# An antibody against the strands and loop of a zebrafish Ig-like domain

The antibody Fv covered a largely hydrophobic patch of β-strands and an adjoining loop that carried both an acidic and a basic side chain. This surface belonged to the Ig-like domain of leucine-rich repeat and fibronectin type III domain-containing protein 1-like protein from Danio rerio. All structures and binding effects described here were computed, and none was measured.

Target sequence: PPVITRKSPKTFAMEGQPTSLKCKANGDPDPDVHWISPEGRLIANTSRTLSFSNGSLEINITSLKDTGIFTCIASNAAGESTGTVELVVS

Starting design: VH: QVQLVQSGAEVKKPGSSVKVSCKSSGGGIQDYAYSWVRQAPGQGLDWMGGILHGLGLRAYAQKFQGRVTISADIFSNTAYMELNSLTSEDTAVYFCARLLFVPGGYAMAVWGQGTTVTVSS VL: QSALTQPPAVSGTPGQRVTISCSGSDSNIGSNGVNWYQQFPGTAPKLLIYSNNQRPSVVPDRFSGSKSGTSASLAISGLQSEDEAEYYCAAEDSNSKSSVFGGGTQLTVL

Predicted complex (target, then binder):
Amino acid sequence: PPVITRKSPKTFAMEGQPTSLKCKANGDPDPDVHWISPEGRLIANTSRTLSFSNGSLEINITSLKDTGIFTCIASNAAGESTGTVELVVS
Amino acid sequence: QVQLVQSGAEVKKPGSSVKVSCKSSGGGIQDYAYSWVRQAPGQGLDWMGGILHGLGLRAYAQKFQGRVTISADIFSNTAYMELNSLTSEDTAVYFCARLLFVPGGYAMAVWGQGTTVTVSS
Amino acid sequence: QSALTQPPAVSGTPGQRVTISCSGSDSNIGSNGVNWYQQFPGTAPKLLIYSNNQRPSVVPDRFSGSKSGTSASLAISGLQSEDEAEYYCAAEDSNSKSSVFGGGTQLTVL
Repeated sequence: PPVITRKSPKTFAMEGQPTSLKCKANGDPDPDVHWISPEGRLIANTSRTLSFSNGSLEINITSLKDTGIFTCIASNAAGESTGTVELVVS
Repeated sequence: QVQLVQSGAEVKKPGSSVKVSCKSSGGGIQDYAYSWVRQAPGQGLDWMGGILHGLGLRAYAQKFQGRVTISADIFSNTAYMELNSLTSEDTAVYFCARLLFVPGGYAMAVWGQGTTVTVSS
Repeated sequence: QSALTQPPAVSGTPGQRVTISCSGSDSNIGSNGVNWYQQFPGTAPKLLIYSNNQRPSVVPDRFSGSKSGTSASLAISGLQSEDEAEYYCAAEDSNSKSSVFGGGTQLTVL
């Protein structure tokens, strides 16, 4: 099963600027990483947000509404693991 | 304010199956995680399993493994729990709940109203 | 048998502070956050406390939670008659890969 080995600490960002959150996981097979918004919604790739399988979440234009606890989910055929990352936008 | 509206009460015979639905008013059933929890008369809460449909993730409690199937339909915004090979011990109220991911795990933040399933011969 | 142990009943009078205990193990409360749910007869449970001590905005601040080791506690200060309900603790269990609940505690307000 996947193990989350590193993730971003509490992250501070400015409204209107890009922000990156990271979540690294190891496992066999190599896990895919997905992100959940503070409202509990699975984040889809859009022009504003990009979720990469390597565990990076890129927010191209950060909004005050992005403030909250994001969750990364690392999964493979053997199982899944989760971690939380706090983002504060000002 | 999302609401989870469940299907109506059911009376079933032993050996049959029941499929309970849980419709989300907010749409996007595939984007959120859901759990199913039951409560036998006068008893506590018993976790059955859950789903995060958009990632193809499903989990089942060991005691229900092999008898329970949890699924979702994105077109109707509805999650389902089907329990097979019913016995009188399956008489309970069945709840769906939408999960909030929090530090230390999950919380069941929004609950359906419950569906009473009675199994009698 | 519930994975988490709660007293079956507690009671108090209006204005008092009461506590409800919840005892678990290293694989659940010891490793994971504790949630508390309130349930009135004939209704669905309602989330009261999550992540040990966090309160949803709609929940009054007289409800509080704590965790120490493999045990957790829900405290209700300024007890009111409408607090009469069943209360459940819950946590993820890392061994069974499941959500586990306590057996429930019936609070009676005298």

Residues are numbered sequentially along each chain, with antibody positions marked VH or VL. In the starting model, VH Asp31 and Tyr32 of CDR-H1 met the target loop around Arg41. VH Leu55 of CDR-H2 lay between loop and strands, and VH Phe101 and Pro103 of CDR-H3 rested on the strands. Each variant was built from, and compared with, the best design so far, called the template.

## The loop around target Arg41

The first variant, with glutamate in place of VH Asp31 and tryptophan in place of VH Tyr32, ranked worse than the start. Glutamate preserved the salt bridge to target Arg41 and the backbone hydrogen bond to target Leu42, while tryptophan added target Glu39 to the ring's contacts. The contacts therefore did not explain the decline.

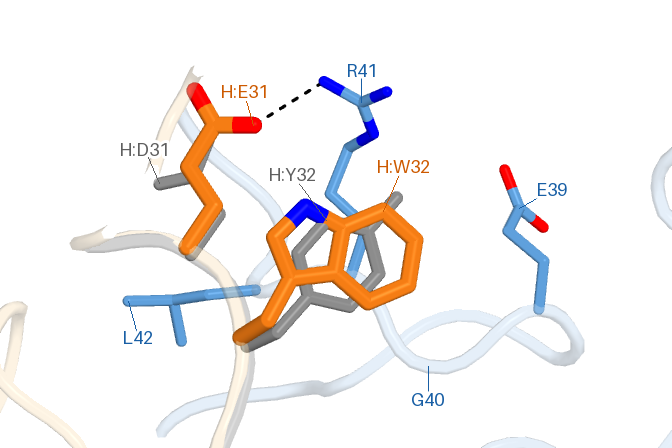
VH Glu31 and Trp32 beside target Glu39, Gly40, Arg41 and Leu42, with old side chains gray, new ones orange and target residues blue. These views use one predicted model apiece and draw its polar contacts as dashes; the text follows the consensus of the predictions, so the two can differ.

Arginine in place of VH Gly28, with lysine in place of VH Tyr106, came out ahead in the prediction, and both entered the template. Neither new side chain made a lasting target contact, although the glycine had grazed target Arg41. Elsewhere, VH Leu100 settled against target Glu39 and VH Asp31 lost its salt bridge, so the benefit may have been indirect.

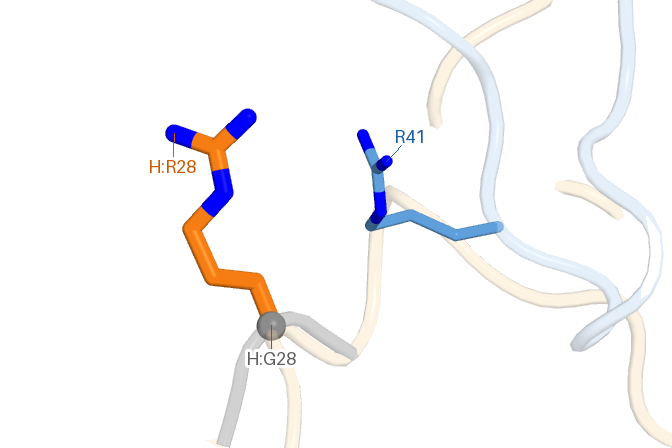
Arginine in place of VH Gly28, shown with target Arg41.

Tryptophan in place of VH Asp31, glutamate in place of VH Leu55 and lysine in place of VH Pro103 ranked far worse. The complex could not be modelled reliably. The leucine had lain against target His34, Leu42 and Ile73, and the proline against target Ile69 and Thr84, mostly nonpolar surroundings that probably suited charges poorly.

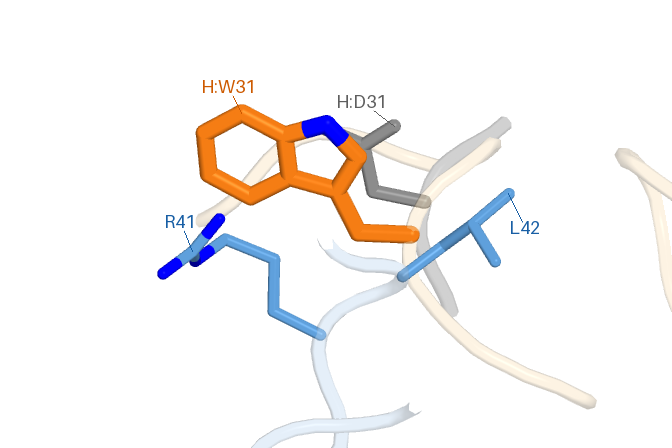
VH Trp31 overlaid on the template's pose, with target Arg41 and Leu42.

With leucine in place of VH Asp31 and isoleucine in place of VH Arg98, the design fell far behind. The new leucine kept the backbone hydrogen bond and lay against target Arg41 and Leu42, and VH Phe101 reached target Thr82. However, target Glu39 lost both the arginine's light touch and its packing with VH Leu100, which may have outweighed those gains.

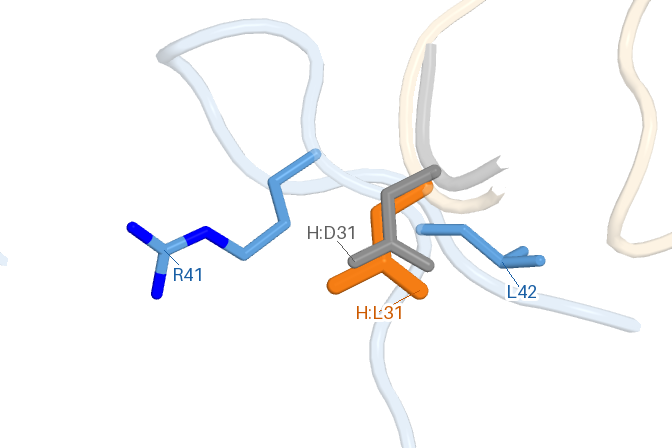
Leucine in place of VH Asp31, beside target Arg41 and Leu42.

## The hydrophobic patch and its borders

A variant carrying lysine in place of VH Gly54, phenylalanine in place of VH Leu55 and isoleucine in place of VH Leu100 ranked far worse. Its position on the target was uncertain. The glycine and VH Leu55 had both adjoined target Leu42, so two larger side chains may have crowded that spot.

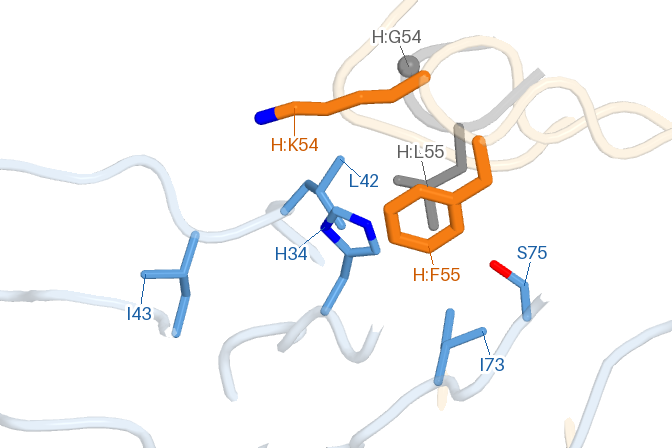
VH Phe55 and Lys54 with target His34, Leu42, Ile43, Ile73 and Ser75.

Isoleucine in place of VH Leu100, paired with tyrosine in place of VH Val102, came out far behind. Isoleucine only brushed target Glu39, where leucine had packed, and tyrosine stayed as marginal to target Thr84 as valine had been. Between them, VH Phe101 lost target Ile73, suggesting that its neighbours helped to position the ring.

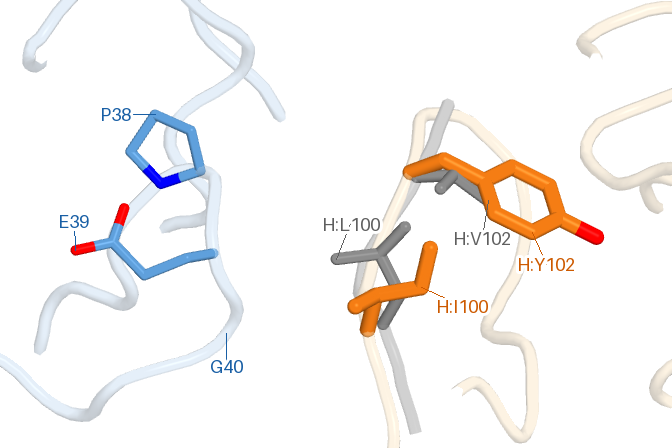
VH Ile100 and Tyr102 with target Pro38, Glu39 and Gly40.

The prediction was far worse for lysine in place of VH Leu52 and serine in place of VH Leu55. No dependable binding arrangement emerged. Both leucines had faced target Ile73, the first only loosely, and a charge and a small hydroxyl group were probably poor cover for that hydrocarbon surface.

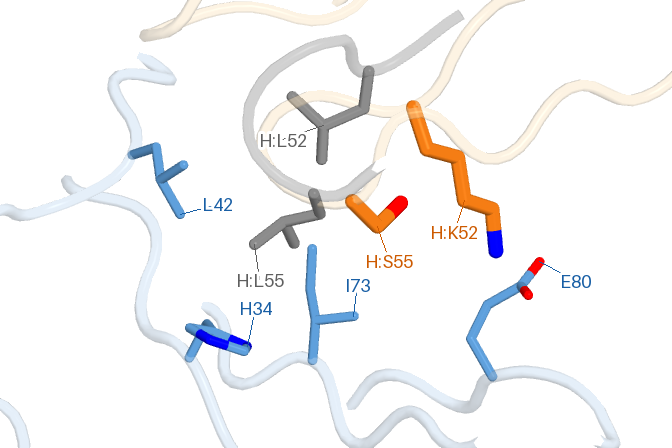
VH Ser55 and Lys52 overlaid on the template's pose, with target His34, Leu42, Ile73 and Glu80.

Tyrosine in place of VH Leu55 and alanine in place of VH Pro103 also ranked far worse. The antibody could not be placed with confidence. Tyrosine may have been too bulky for the space among target His34, Leu42 and Ile73, while alanine offered target Ile69 less surface than proline had.

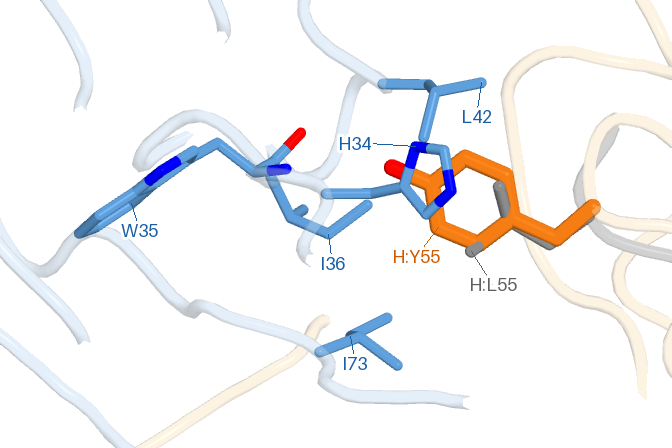
VH Tyr55 with target His34, Trp35, Ile36, Leu42 and Ile73.

## CDR-H1 and the neighbouring loops

Tyrosine in place of VH Asp31, together with threonine in place of VH Val102, came out behind. Tyrosine retained the aspartate's contacts and added packing against target Leu42, and threonine, like valine, merely skimmed target Thr84. VH Leu100 no longer packed against target Glu39, a possible cause of the decline.

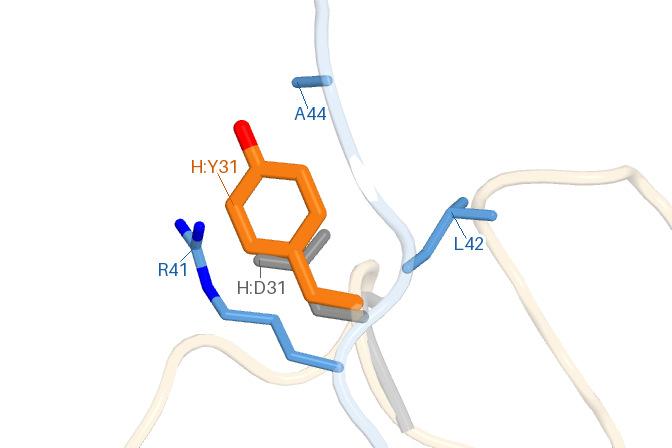
VH Tyr31 beside target Arg41, Leu42 and Ala44.

Serine in place of VH Tyr32 and glutamine in place of VH Leu55 left the design far behind the template. The model gave no trustworthy complex. Serine was presumably too small to cover target Gly40 and Arg41 as the ring had, and glutamine too polar for the leucine's site.

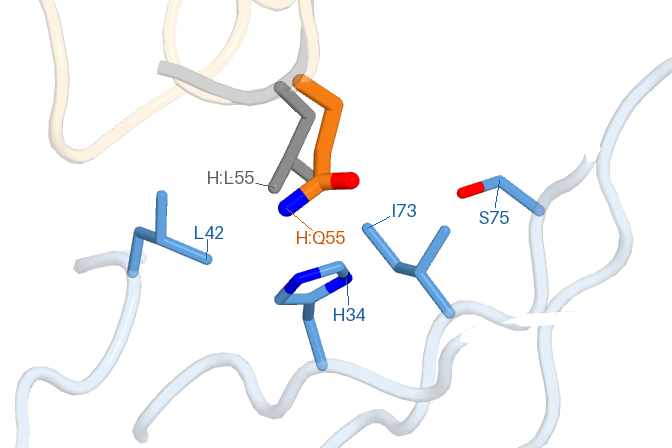
VH Gln55 overlaid on the template's pose, with target His34, Leu42, Ile73 and Ser75.

The variant with histidine in place of VH Tyr32 and alanine in place of VH Gly54 ranked far worse. Histidine stayed against target Arg41 but traded packing on target Gly40 for a hydrogen bond to its backbone, and alanine, like glycine, hardly reached target Leu42. VH Asp31 and Leu100 lost their packing on the target loop, a loss the new bond apparently could not offset.

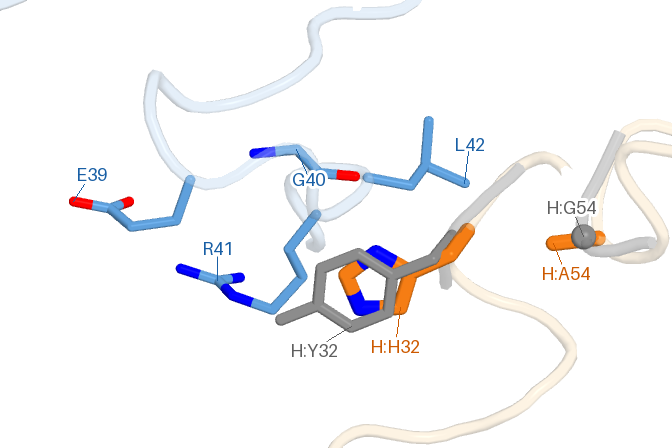
VH His32 and Ala54 with target Glu39, Gly40, Arg41 and Leu42.

Phenylalanine in place of VH Tyr32, isoleucine in place of VH Leu55 and tyrosine in place of VH Phe101 ranked better, and all three joined the template. Each kept its predecessor's target partners: Gly40 and Arg41 for phenylalanine; His34, Leu42 and Ile73 for isoleucine; and Ile36, Thr71 and Ile73 for tyrosine. The VH Asp31 salt bridge was also present again. These conservative replacements may have refined the fit, but this variant could not separate their effects.

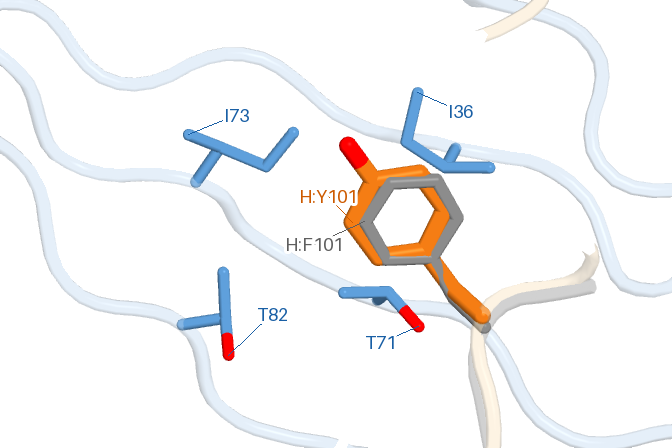
Tyrosine in place of VH Phe101, with target Ile36, Thr71, Ile73 and Thr82.

## CDR-H2 and CDR-H3 across strands and loop

Valine in place of VH Leu52 and arginine in place of VH Leu100 came out far behind the new template. The shorter valine gave up slight contacts with target Ile36 and Ile73. Arginine, despite its complementary charge, formed no salt bridge with target Glu39 and lost the packing that leucine had supplied there.

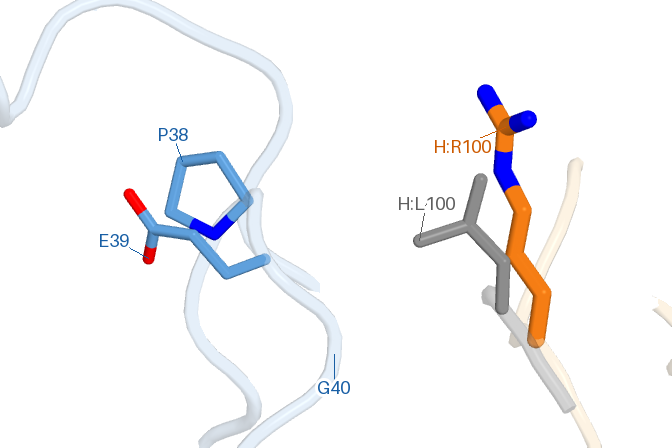
VH Arg100 with target Pro38, Glu39 and Gly40.

With leucine back in place of VH Ile55 and aspartate in place of VH Pro103, the design ranked worse. Leucine held target His34 and Leu42 but not Ile73, and aspartate left target Ile69, only grazing target Thr84. Reduced hydrophobic packing on the strands was a plausible cause.

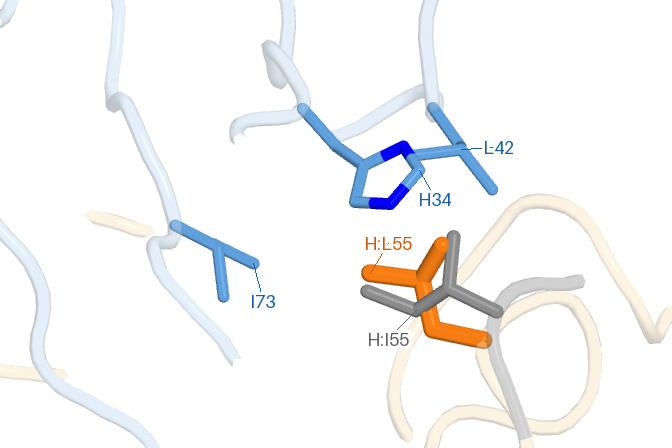
Leucine in place of VH Ile55, with target His34, Leu42 and Ile73.

Leucine in place of VH Asp31, lysine in place of VH Phe32 and tyrosine in place of VH Ile55 fell far behind in the prediction. No binding orientation was well supported. The replacements removed the acidic partner of target Arg41, put a like charge where a ring had covered it, and may have overfilled the isoleucine's site.

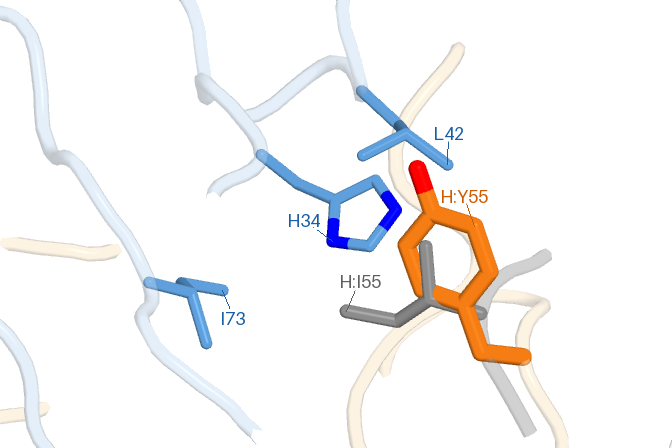
VH Tyr55 overlaid on the template's pose, with target His34, Leu42 and Ile73.

A combination of threonine in place of VH Gly54, leucine in place of VH Ile55 and isoleucine in place of VH Leu100 ranked worse. Threonine gained packing against target Leu42, leucine kept the same partners, and VH Tyr101 reached target Thr82. The visible loss was at target Glu39, which VH Ile100 scarcely met, perhaps because it branched closer to the backbone than leucine.

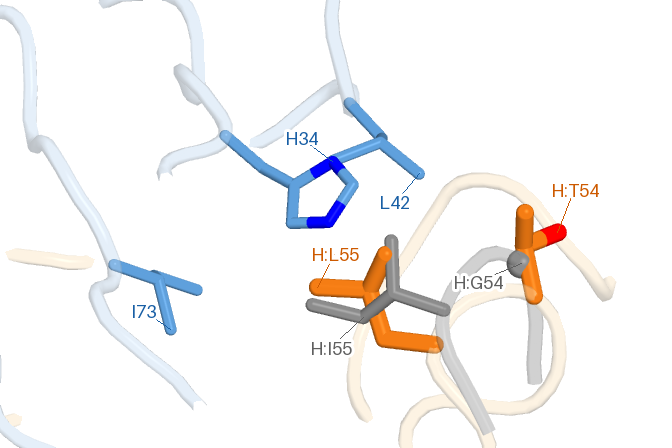
VH Leu55 and Thr54 with target His34, Leu42 and Ile73.

Glycine in place of VH Asp31, lysine in place of VH Tyr101 and arginine in place of VH Pro103 ranked far worse. The modelled complex was too uncertain to assign contacts. Glycine could not supply the salt bridge, and two positive side chains were probably ill suited to target Ile36, Ile69 and Ile73, which tyrosine and proline had covered.

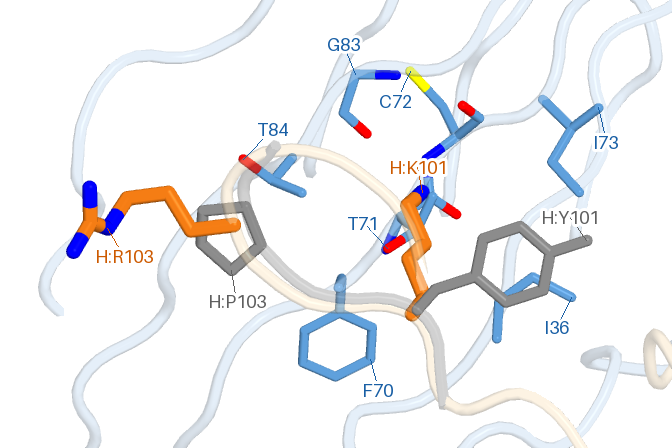
VH Lys101 and Arg103 overlaid on the template's pose, with target Ile36, Phe70, Thr71, Cys72, Ile73, Gly83 and Thr84.

Asparagine in place of VH Asp31, valine in place of VH Gly54 and leucine in place of VH Ile55 came out far behind. The neutral asparagine kept the backbone hydrogen bond but lost both packing and salt bridge with target Arg41. The new leucine lost target Ile73, and VH Leu100 lost target Glu39. Valine's added packing against target Leu42 evidently did not compensate.

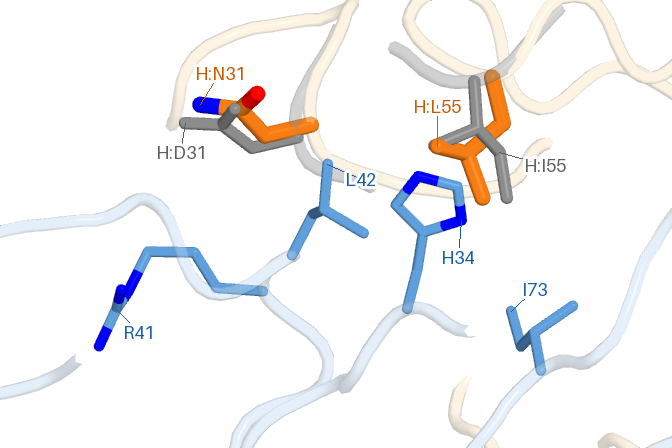
VH Leu55 and Asn31 with target His34, Arg41, Leu42 and Ile73.

## The whole interface

The best design overall carried VH Arg28, Phe32, Ile55, Tyr101 and Lys106, with VL unchanged. It ranked far better than the start, and its interface was predicted with confidence.

Final design: VH: QVQLVQSGAEVKKPGSSVKVSCKSSGGRIQDFAYSWVRQAPGQGLDWMGGILHGIGLRAYAQKFQGRVTISADIFSNTAYMELNSLTSEDTAVYFCARLLYVPGGKAMAVWGQGTTVTVSS VL: QSALTQPPAVSGTPGQRVTISCSGSDSNIGSNGVNWYQQFPGTAPKLLIYSNNQRPSVVPDRFSGSKSGTSASLAISGLQSEDEAEYYCAAEDSNSKSSVFGGGTQLTVL

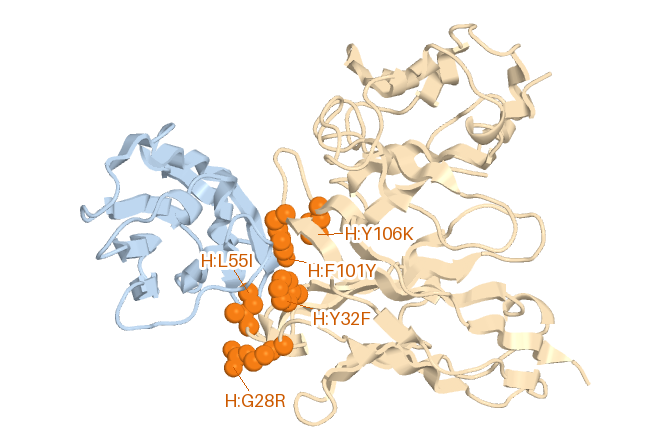
The final complex, with the target pale blue, the antibody pale orange and side chains that differ from the start as orange spheres.

On the target's strands, the predictions favored uncharged side chains of suitable size: a branched aliphatic residue at VH 55 against target His34, Leu42 and Ile73, an aromatic ring at VH 101 over target Ile36, Thr71 and Ile73, and proline at VH 103 against target Ile69. Along the loop, they favored aspartate at VH 31 beside target Arg41, with its backbone bonded to target Leu42, a six-membered aromatic ring at VH 32 over target Gly40 and Arg41, and leucine at VH 100 against target Glu39.

Because replacements always came in groups, each preference remained an inference. The predictions disfavored variants with polar or aromatic residues at VH 55, charges at VH 101 or 103, or substitutes for VH Asp31, Leu52, Gly54 or Leu100. They generally favored preserving the packing on both strands and loop over adding bulk or extra contacts at the edges.